The target is the sulfurtransferase TusA: MKKIFEKKRNILDLRGLYCPDVVSSLRKTMRNIKNGDIILVISDDISIKQDIQYFCNFMGHNILDYHDKYIPFRYLLKRGSSTIT

The starting binder is a nanobody, numbered sequentially along its chain: QVQLVESGGGLVQAGGSLRLSCAASGFTVSTQSMYWYRQAPGKEREWVAAIYPRGGSTRYADSVKGRFTISRDNAKNTVYLQMNSLKPEDTAVYYCNVLIIDSDNSEPDYWGQGTQVTVSA

The predicted pose of the binder on its target:
């Protein structure tokens, strides 16, 4: 059923959160999904542009698509398969 | 069907005030992050204000902070932009916007048709 697949669908809506909670929520969420999982991250905080690039580069995640010209900023990420634990 | 209809624009002298309305249908405004944007002639569309679900926290562009207030009336399913101390540089078409997220990775942005605000010197 569609609802079972929705439980595996990752959406992280960070709109309205302050800066420290944005990064910590992203980090927590990425730890709790599986390699190859897709997540949509949404934020109005301009610092997310830099934080998400740094985070994905450090952790080996892929940015599949983005809209960051105007808020709400949107990033489609794929959890990397090359991460060394 | 999601619809946003802006109203309340007009001609006003510098220092004056206007209140814009964004009547929403097809969704409940209290559950969504809602935005005002504006576009002046020859310029790119720019963000003005945002209001968030629960608690009604708000954000403003630096150029309007202290002069504009975003609010909502849940009973009327309407978002407002109160604009005070208007300046000629506030002249623009003002748009209401919502991003409604679904599980299919489709993030349809919905825009109203806009309402013209003209501030004369």
């Amino acid at each position: 059923m569609k609802k079972i697949f929705e439980k595996k669908r990752n959406i992280l809506d960070l709109r309205g959160l302050y800066c420290p909670d944005v990064v910590s929520s992203l980090r927590k969420t990425m730890r709790n999904i599986k390699n190859g999982d897709i997540i949509l991250v949404i934020s109005d905080d301009i610092s997310i542009k830099q934080d998400i690039q740094y985070f994905c580069n450090f952790m080996g995640h892929n940015i599949l698509d983005y809209h960051d010209k105007y808020i709400p900023f949107r990033y489609l990420l794929k959890r990397g398969s090359s991460t060394i634990t | 069907q999601v619809q946003l209809v802006e109203s309340g624009g007009g001609l006003v002298q510098a220092g004056g005030s206007l209140r814009l309305s964004c009547a929403a249908s097809g969704f409940t405004v209290s559950t969504q992050s809602m935005y005002w944007y504006r576009q002046a002639p020859g310029k790119e569309r720019e963000w003005v204000a945002a209001i968030y679900p629960r608690g009604g926290s708000t954000r403003y562009a630096d150029s309007v902070k202290g002069r504009f207030t975003i609010s909502r009336d849940n009973a009327k399913n309407t978002v407002y932009l109160q604009m005070n101390s208007l300046k000629p540089e506030d002249t623009a078409v003002y748009y209401c916007n919502v991003l409604i997220i679904d599980s299919d990775n489709s993030e349809p942005d919905y825009w109203g048709q806009g309402t013209q605000v003209t501030v004369s010197a």

All structures and binding outcomes here are computed predictions, and none has been measured.

## Step 1: S33D and D102S

Binder S33, in CDR1, rests against target R15, while D102, in CDR3, only grazes target I11. Swapping them for aspartate and serine sends computed binding sharply down. The variant has no reliable placement on the target, so there are no new contacts to read. An acid beside an arginine looks attractive on paper, but either swap could be responsible for the drop.

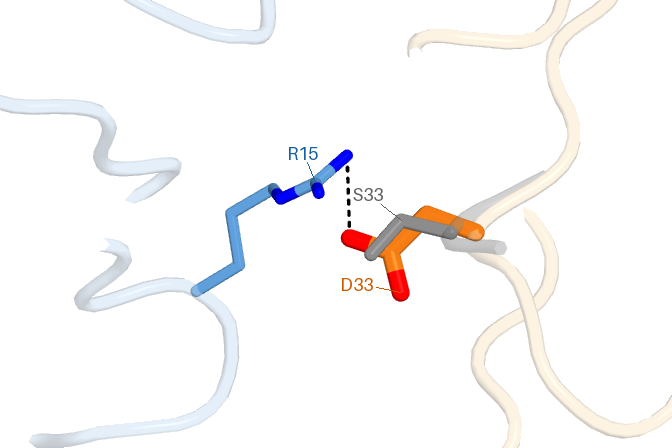
S33D beside target R15, with the old side chain in gray, the new one in orange and target residues in blue. Only one of the repeated predictions is pictured each time, with dashes for its possible hydrogen bonds; the description keeps to bonds found in a majority of the models.

## Step 2: S57A and D104M

In the binder, CDR2 residue S57 brushes target G16, and CDR3 residue D104 has no lasting partner. With alanine and methionine in their places, the design ranks about level with the start. Neither new side chain engages the target, although binder R54 picks up target L17. A greasy methionine presumably offers little without a surface to bury against.

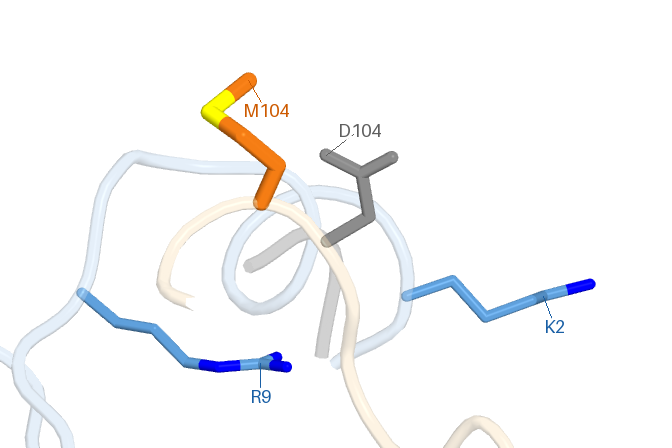
D104M, shown with target K2 and R9.

## Step 3: S33N

This time the binder serine against target R15 changes alone, to asparagine. The swap is expected to reduce affinity, and the model cannot place the variant with confidence. Asparagine is uncharged but bulkier than serine, so limited room beside R15 is a plausible explanation.

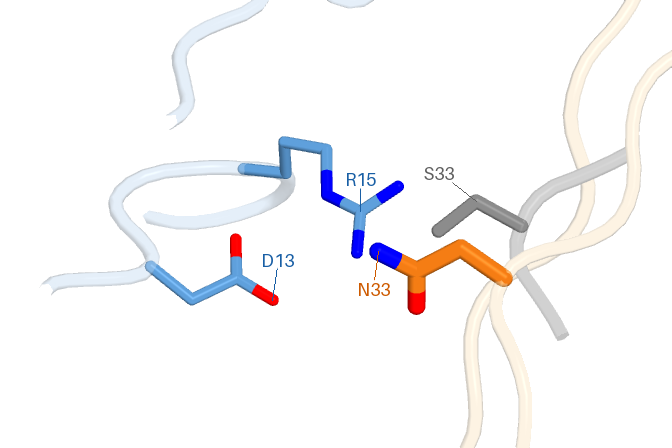
S33N, shown with target D13 and R15.

## Step 4: S33P

Proline now replaces the same binder serine next to target R15. Computed binding is essentially unchanged. P33 keeps the R15 contact, and binder R59 gains a hydrogen bond to the backbone of target D44, while binder Y37 and L99 let go of target Y70 and R74, respectively. The serine hydroxyl appears dispensable, and compactness may matter more. The starting design remains the current lead.

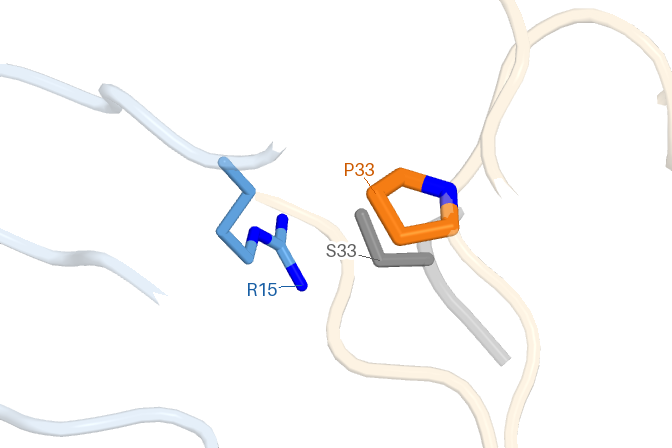
S33P beside target R15.

## Step 5: E107G

Binder E107, in CDR3, lies against target L40, and glycine removes its side chain altogether. The ranking hardly moves. The L40 contact disappears, while binder D104 reaches target K8 and binder R59 bonds to the backbone of target D44. Either these gains offset the loss, or glutamate against leucine is worth little in this pose.

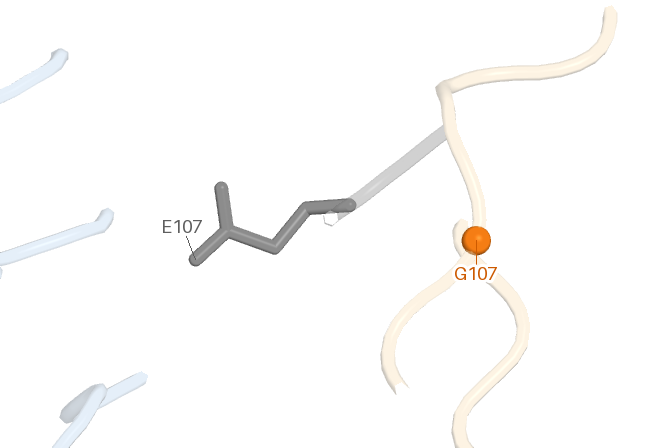
E107G, with the old binder laid onto the new pose and no target residue near enough to draw.

## Step 6: S103G

Binder S103, in CDR3, makes only glancing contact with target R9 and I11. Swapping it for glycine leaves predicted affinity about where it was. G103 still skims I11, which suggests that the serine side chain contributes little.

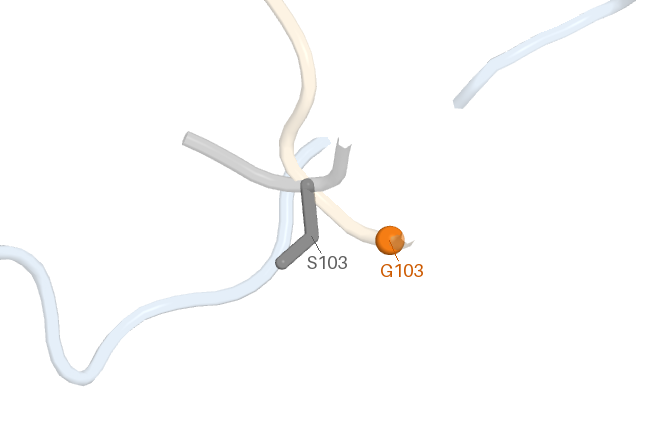
S103G, with the old binder laid onto the new pose and no target residue within drawing range.

## Step 7: S33Q and N105I

Glutamine replaces binder S33, the neighbor of target R15, and isoleucine replaces CDR3 residue N105, which leans on target R9. The pair ranks worse than the current lead, and no dependable pose emerges. Crowding at position 33 would fit the asparagine result, but losing the polar amide beside R9 could also contribute.

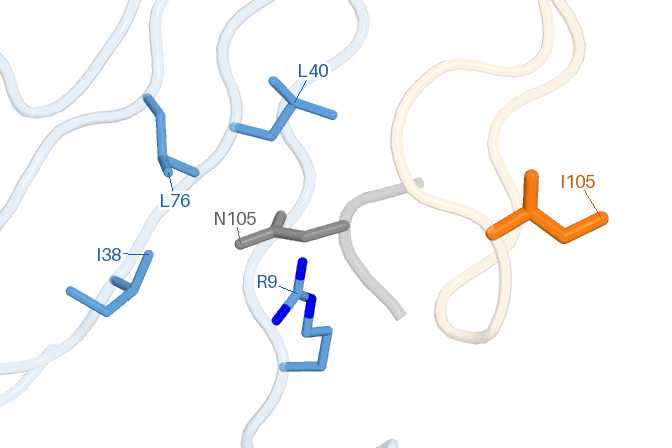
N105I, with the variant laid onto the earlier design's pose, among target R9, I38, L40 and L76.

## Step 8: Y52I and D104Y

Binder Y52, in CDR2, lies across target R15, G16 and D44 and hydrogen-bonds to D44, whereas binder D104 is unengaged. They become isoleucine and tyrosine, respectively. Computed binding goes down, and the variant's position on the target is uncertain. Isoleucine offers neither a flat ring nor a hydroxyl for the carboxylate, making Y52I the likelier cause, though it is not tested alone.

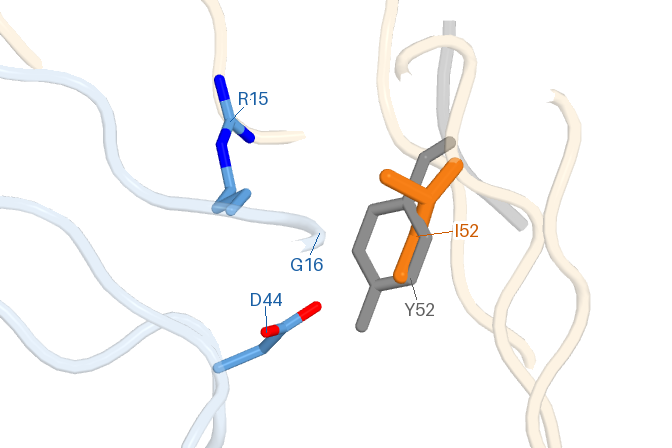
Y52I, shown with target R15, G16 and D44.

## Step 9: S103D

The binder serine that skims target R9 and I11 now becomes aspartate. This swap is expected to enhance affinity, and the variant becomes the current lead.

D103 itself only brushes target K8, and the gains lie elsewhere in CDR3. Binder E107 forms a salt bridge with target R9, the backbone of S106 hydrogen-bonds to that same arginine, and I101 reaches target L40. Binder D109 gives up its salt bridge to target R74. The target's N-terminal stretch is rich in lysine and arginine, so a short acid may help settle the loop against it.

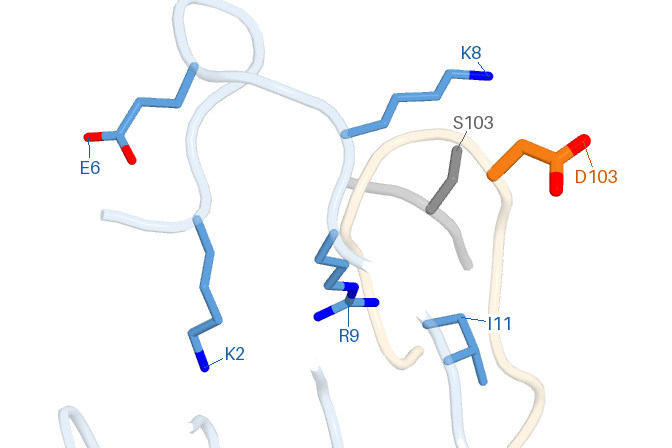
S103D, shown with target K2, E6, K8, R9 and I11.

## Step 10: S106Y

In the current lead, CDR3 residue S106 hydrogen-bonds through its backbone to target R9. With tyrosine there, the design ranks worse. Y106 makes only marginal contact with R9, and the return of the salt bridge from binder D109 to target R74 does not compensate. In this loop setting, the ring seems to displace a useful hydrogen bond without finding a good seat.

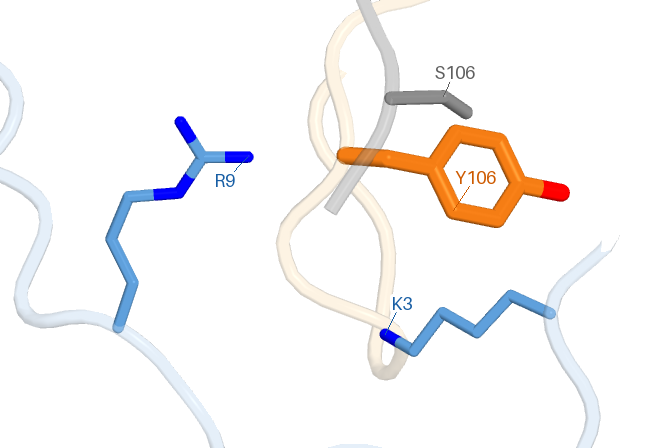
S106Y, shown with target K3 and R9.

## Step 11: D103E

Binder D103, lightly touching target K8, is lengthened by one methylene to glutamate. Computed binding falls steeply. E103 grazes target I11 instead, and binder S106 and E107 lose their hydrogen bond and salt bridge to target R9, although binder D109 regains target R74. Since the charge is the same, aspartate's advantage probably depends on its length and the loop shape it supports.

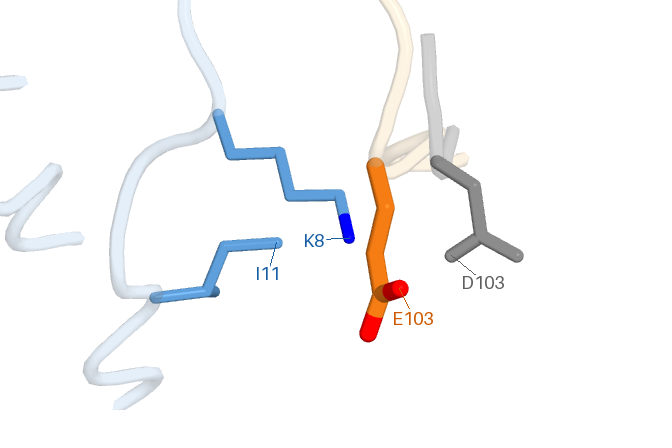
D103E, shown with target K8 and I11.

## Step 12: V29I and S106Y

Binder V29, a CDR1 residue with no persistent target contact, becomes isoleucine, and S106, whose backbone bonds to target R9, again becomes tyrosine. The result ranks far worse than the current lead. Y106 lies against target R9 and L40, but binder N105 and E107 lose their hold on R9, while D109 pairs with target R74. Disruption around R9 is the likely cost. I29 stays clear of the target, so the contacts do not show how it might deepen the drop.

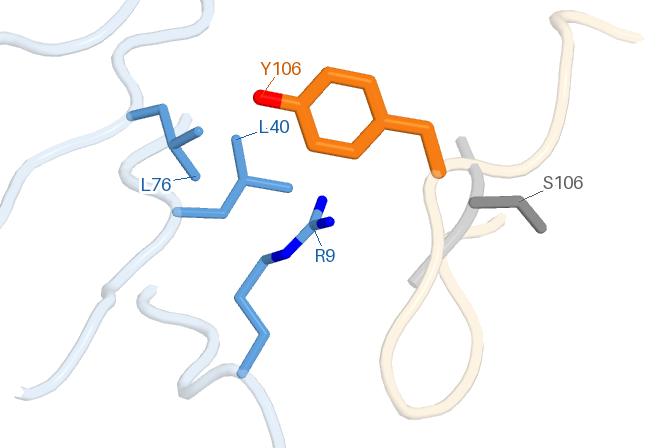
S106Y, shown with target R9, L40 and L76.

## Step 13: A50G and I101V

Both swaps trim the binder: CDR2 residue A50 just reaches target D44, and CDR3 residue I101 covers target I11, L40 and I42. Together they are expected to reduce affinity greatly. G50 makes no contact, and V101 keeps I11 and I42 but falls short of L40. Binder S106 loses its bond to target R9, R59 leaves target Y18, and D109 recovers target R74. Thinner coverage of the hydrophobic strands may matter, but a glycine could also loosen CDR2.

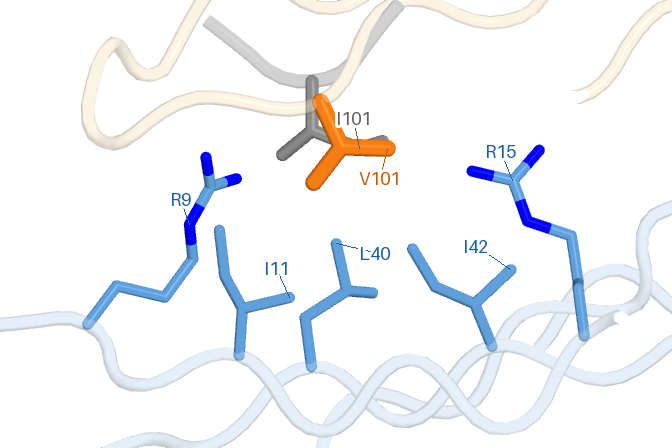
I101V, shown with target R9, I11, R15, L40 and I42.

## Step 14: S106Y and P108E

Binder S106, with its backbone bond to target R9, becomes tyrosine once more, and the nearby CDR3 residue P108, which has no regular target partner, becomes glutamate. Computed binding goes up, and this design takes over as the current lead, carrying D103, Y106 and E108.

Y106 now nestles against target K2, E6 and R9, hydrogen-bonding to E6 and to the backbone of K7. Binder D104 gains target K2 and K8, and L99 gains target I42, while I101 loses target L40 and R59 loses target Y18. E108 only just meets target M1.

Because S106Y alone ranks worse, P108E makes the difference in this pairing. Removing proline's backbone restraint may let the tyrosine find its seat, and the added acid may suit the basic surroundings. P108E is never tried by itself.

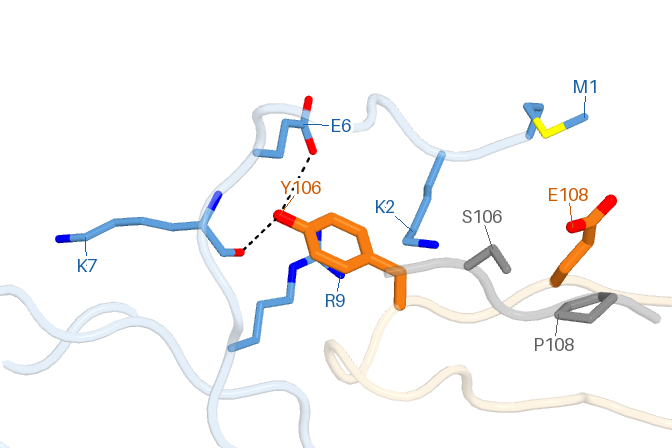
S106Y and P108E, shown with target M1, K2, E6, K7 and R9.

## Step 15: Q32D and G56D

Neither binder Q32 in CDR1 nor G56 in CDR2 holds a contact with the target, and both become aspartate. The design ranks much the same, so the current lead stays. Both acids remain unpaired, suggesting that extra negative charge does little away from the target's basic residues.

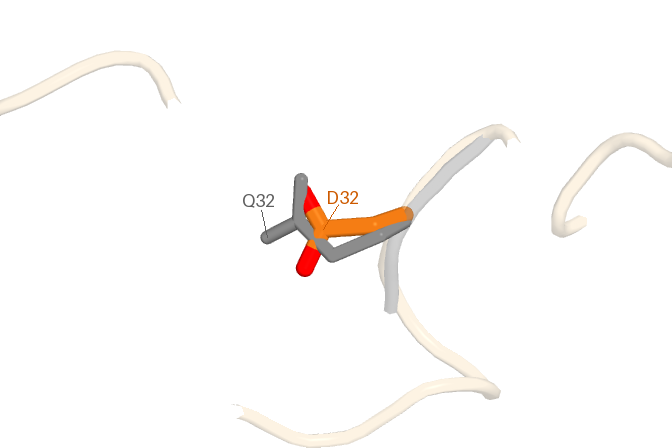
Q32D, with no target residue close enough to show.

## Step 16: V29I and G56D

Binder V29 and G56, both without lasting target contacts, become isoleucine and aspartate. Predicted affinity holds roughly steady, and neither new residue reaches the target. I29 is tolerated here, so its part in step 12 may depend on the surrounding sequence.

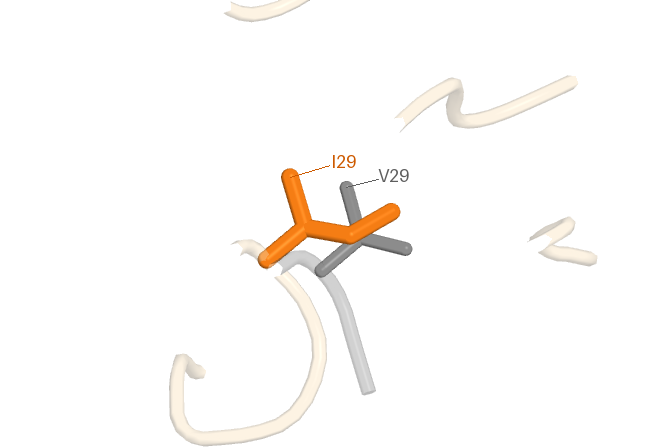
V29I, with no target residue near enough to appear.

## Step 17: S33G and D102I

Binder S33 still rests on target R15, and D102 now forms a salt bridge with target K2. Replacing them with glycine and isoleucine is expected to reduce affinity severely, and the model finds no convincing pose. Isoleucine cannot pair with lysine, and glycine leaves no side chain for R15. Either loss could explain the result.

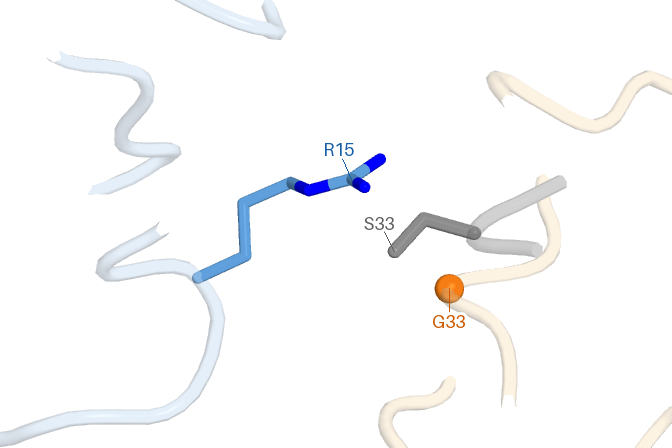
S33G beside target R15.

## The resulting design

The best design overall is that of step 14, carrying S103D, S106Y and P108E: QVQLVESGGGLVQAGGSLRLSCAASGFTVSTQSMYWYRQAPGKEREWVAAIYPRGGSTRYADSVKGRFTISRDNAKNTVYLQMNSLKPEDTAVYYCNVLIIDDDNYEEDYWGQGTQVTVSA

It ranks far better than the start, and its predicted interface is moderately confident.

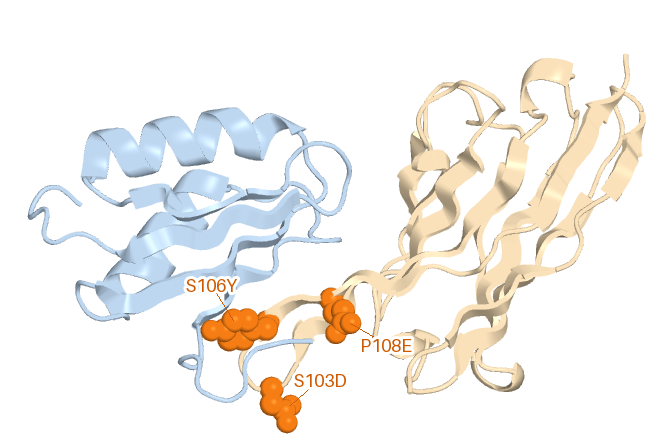
The whole final complex, with the target in pale blue, the binder in pale orange and side chains that differ from the start as orange spheres.

## What TusA wants from a binder

The predictions favor aromatic residues around target D44, Y70, I71 and P72. Binder Y35 and Y52 hydrogen-bond to D44, with R59 bonding to its backbone, while framework Y37, W47 and W111 cover Y70 and I71. Aliphatic L99 and I101 lie over the target's hydrophobic strands at I42, with I101 also reaching I11. Most of these roles are read from the modelled contacts rather than from isolated swaps. Beside target R15, position 33 does best with a compact serine or proline.

The predicted gains come from fitting an acidic CDR3 to the target's basic N-terminal stretch. Binder D102 pairs with target K2, E107 with R9 and D109 with R74, while D103, D104 and N105 make hydrogen bonds involving the backbone at target K8 and R9. Position 103 favors aspartate, and tyrosine at 106 is favored when glutamate replaces P108.

The predictions argue against bulkier polar residues at 33, glutamate at 103, and tyrosine at 106 with P108 still in place. On the weaker evidence of paired swaps, they also discourage removing Y52 or D102 and trimming A50 and I101. Changes that neither reach the target nor reshape CDR3 are expected to offer little.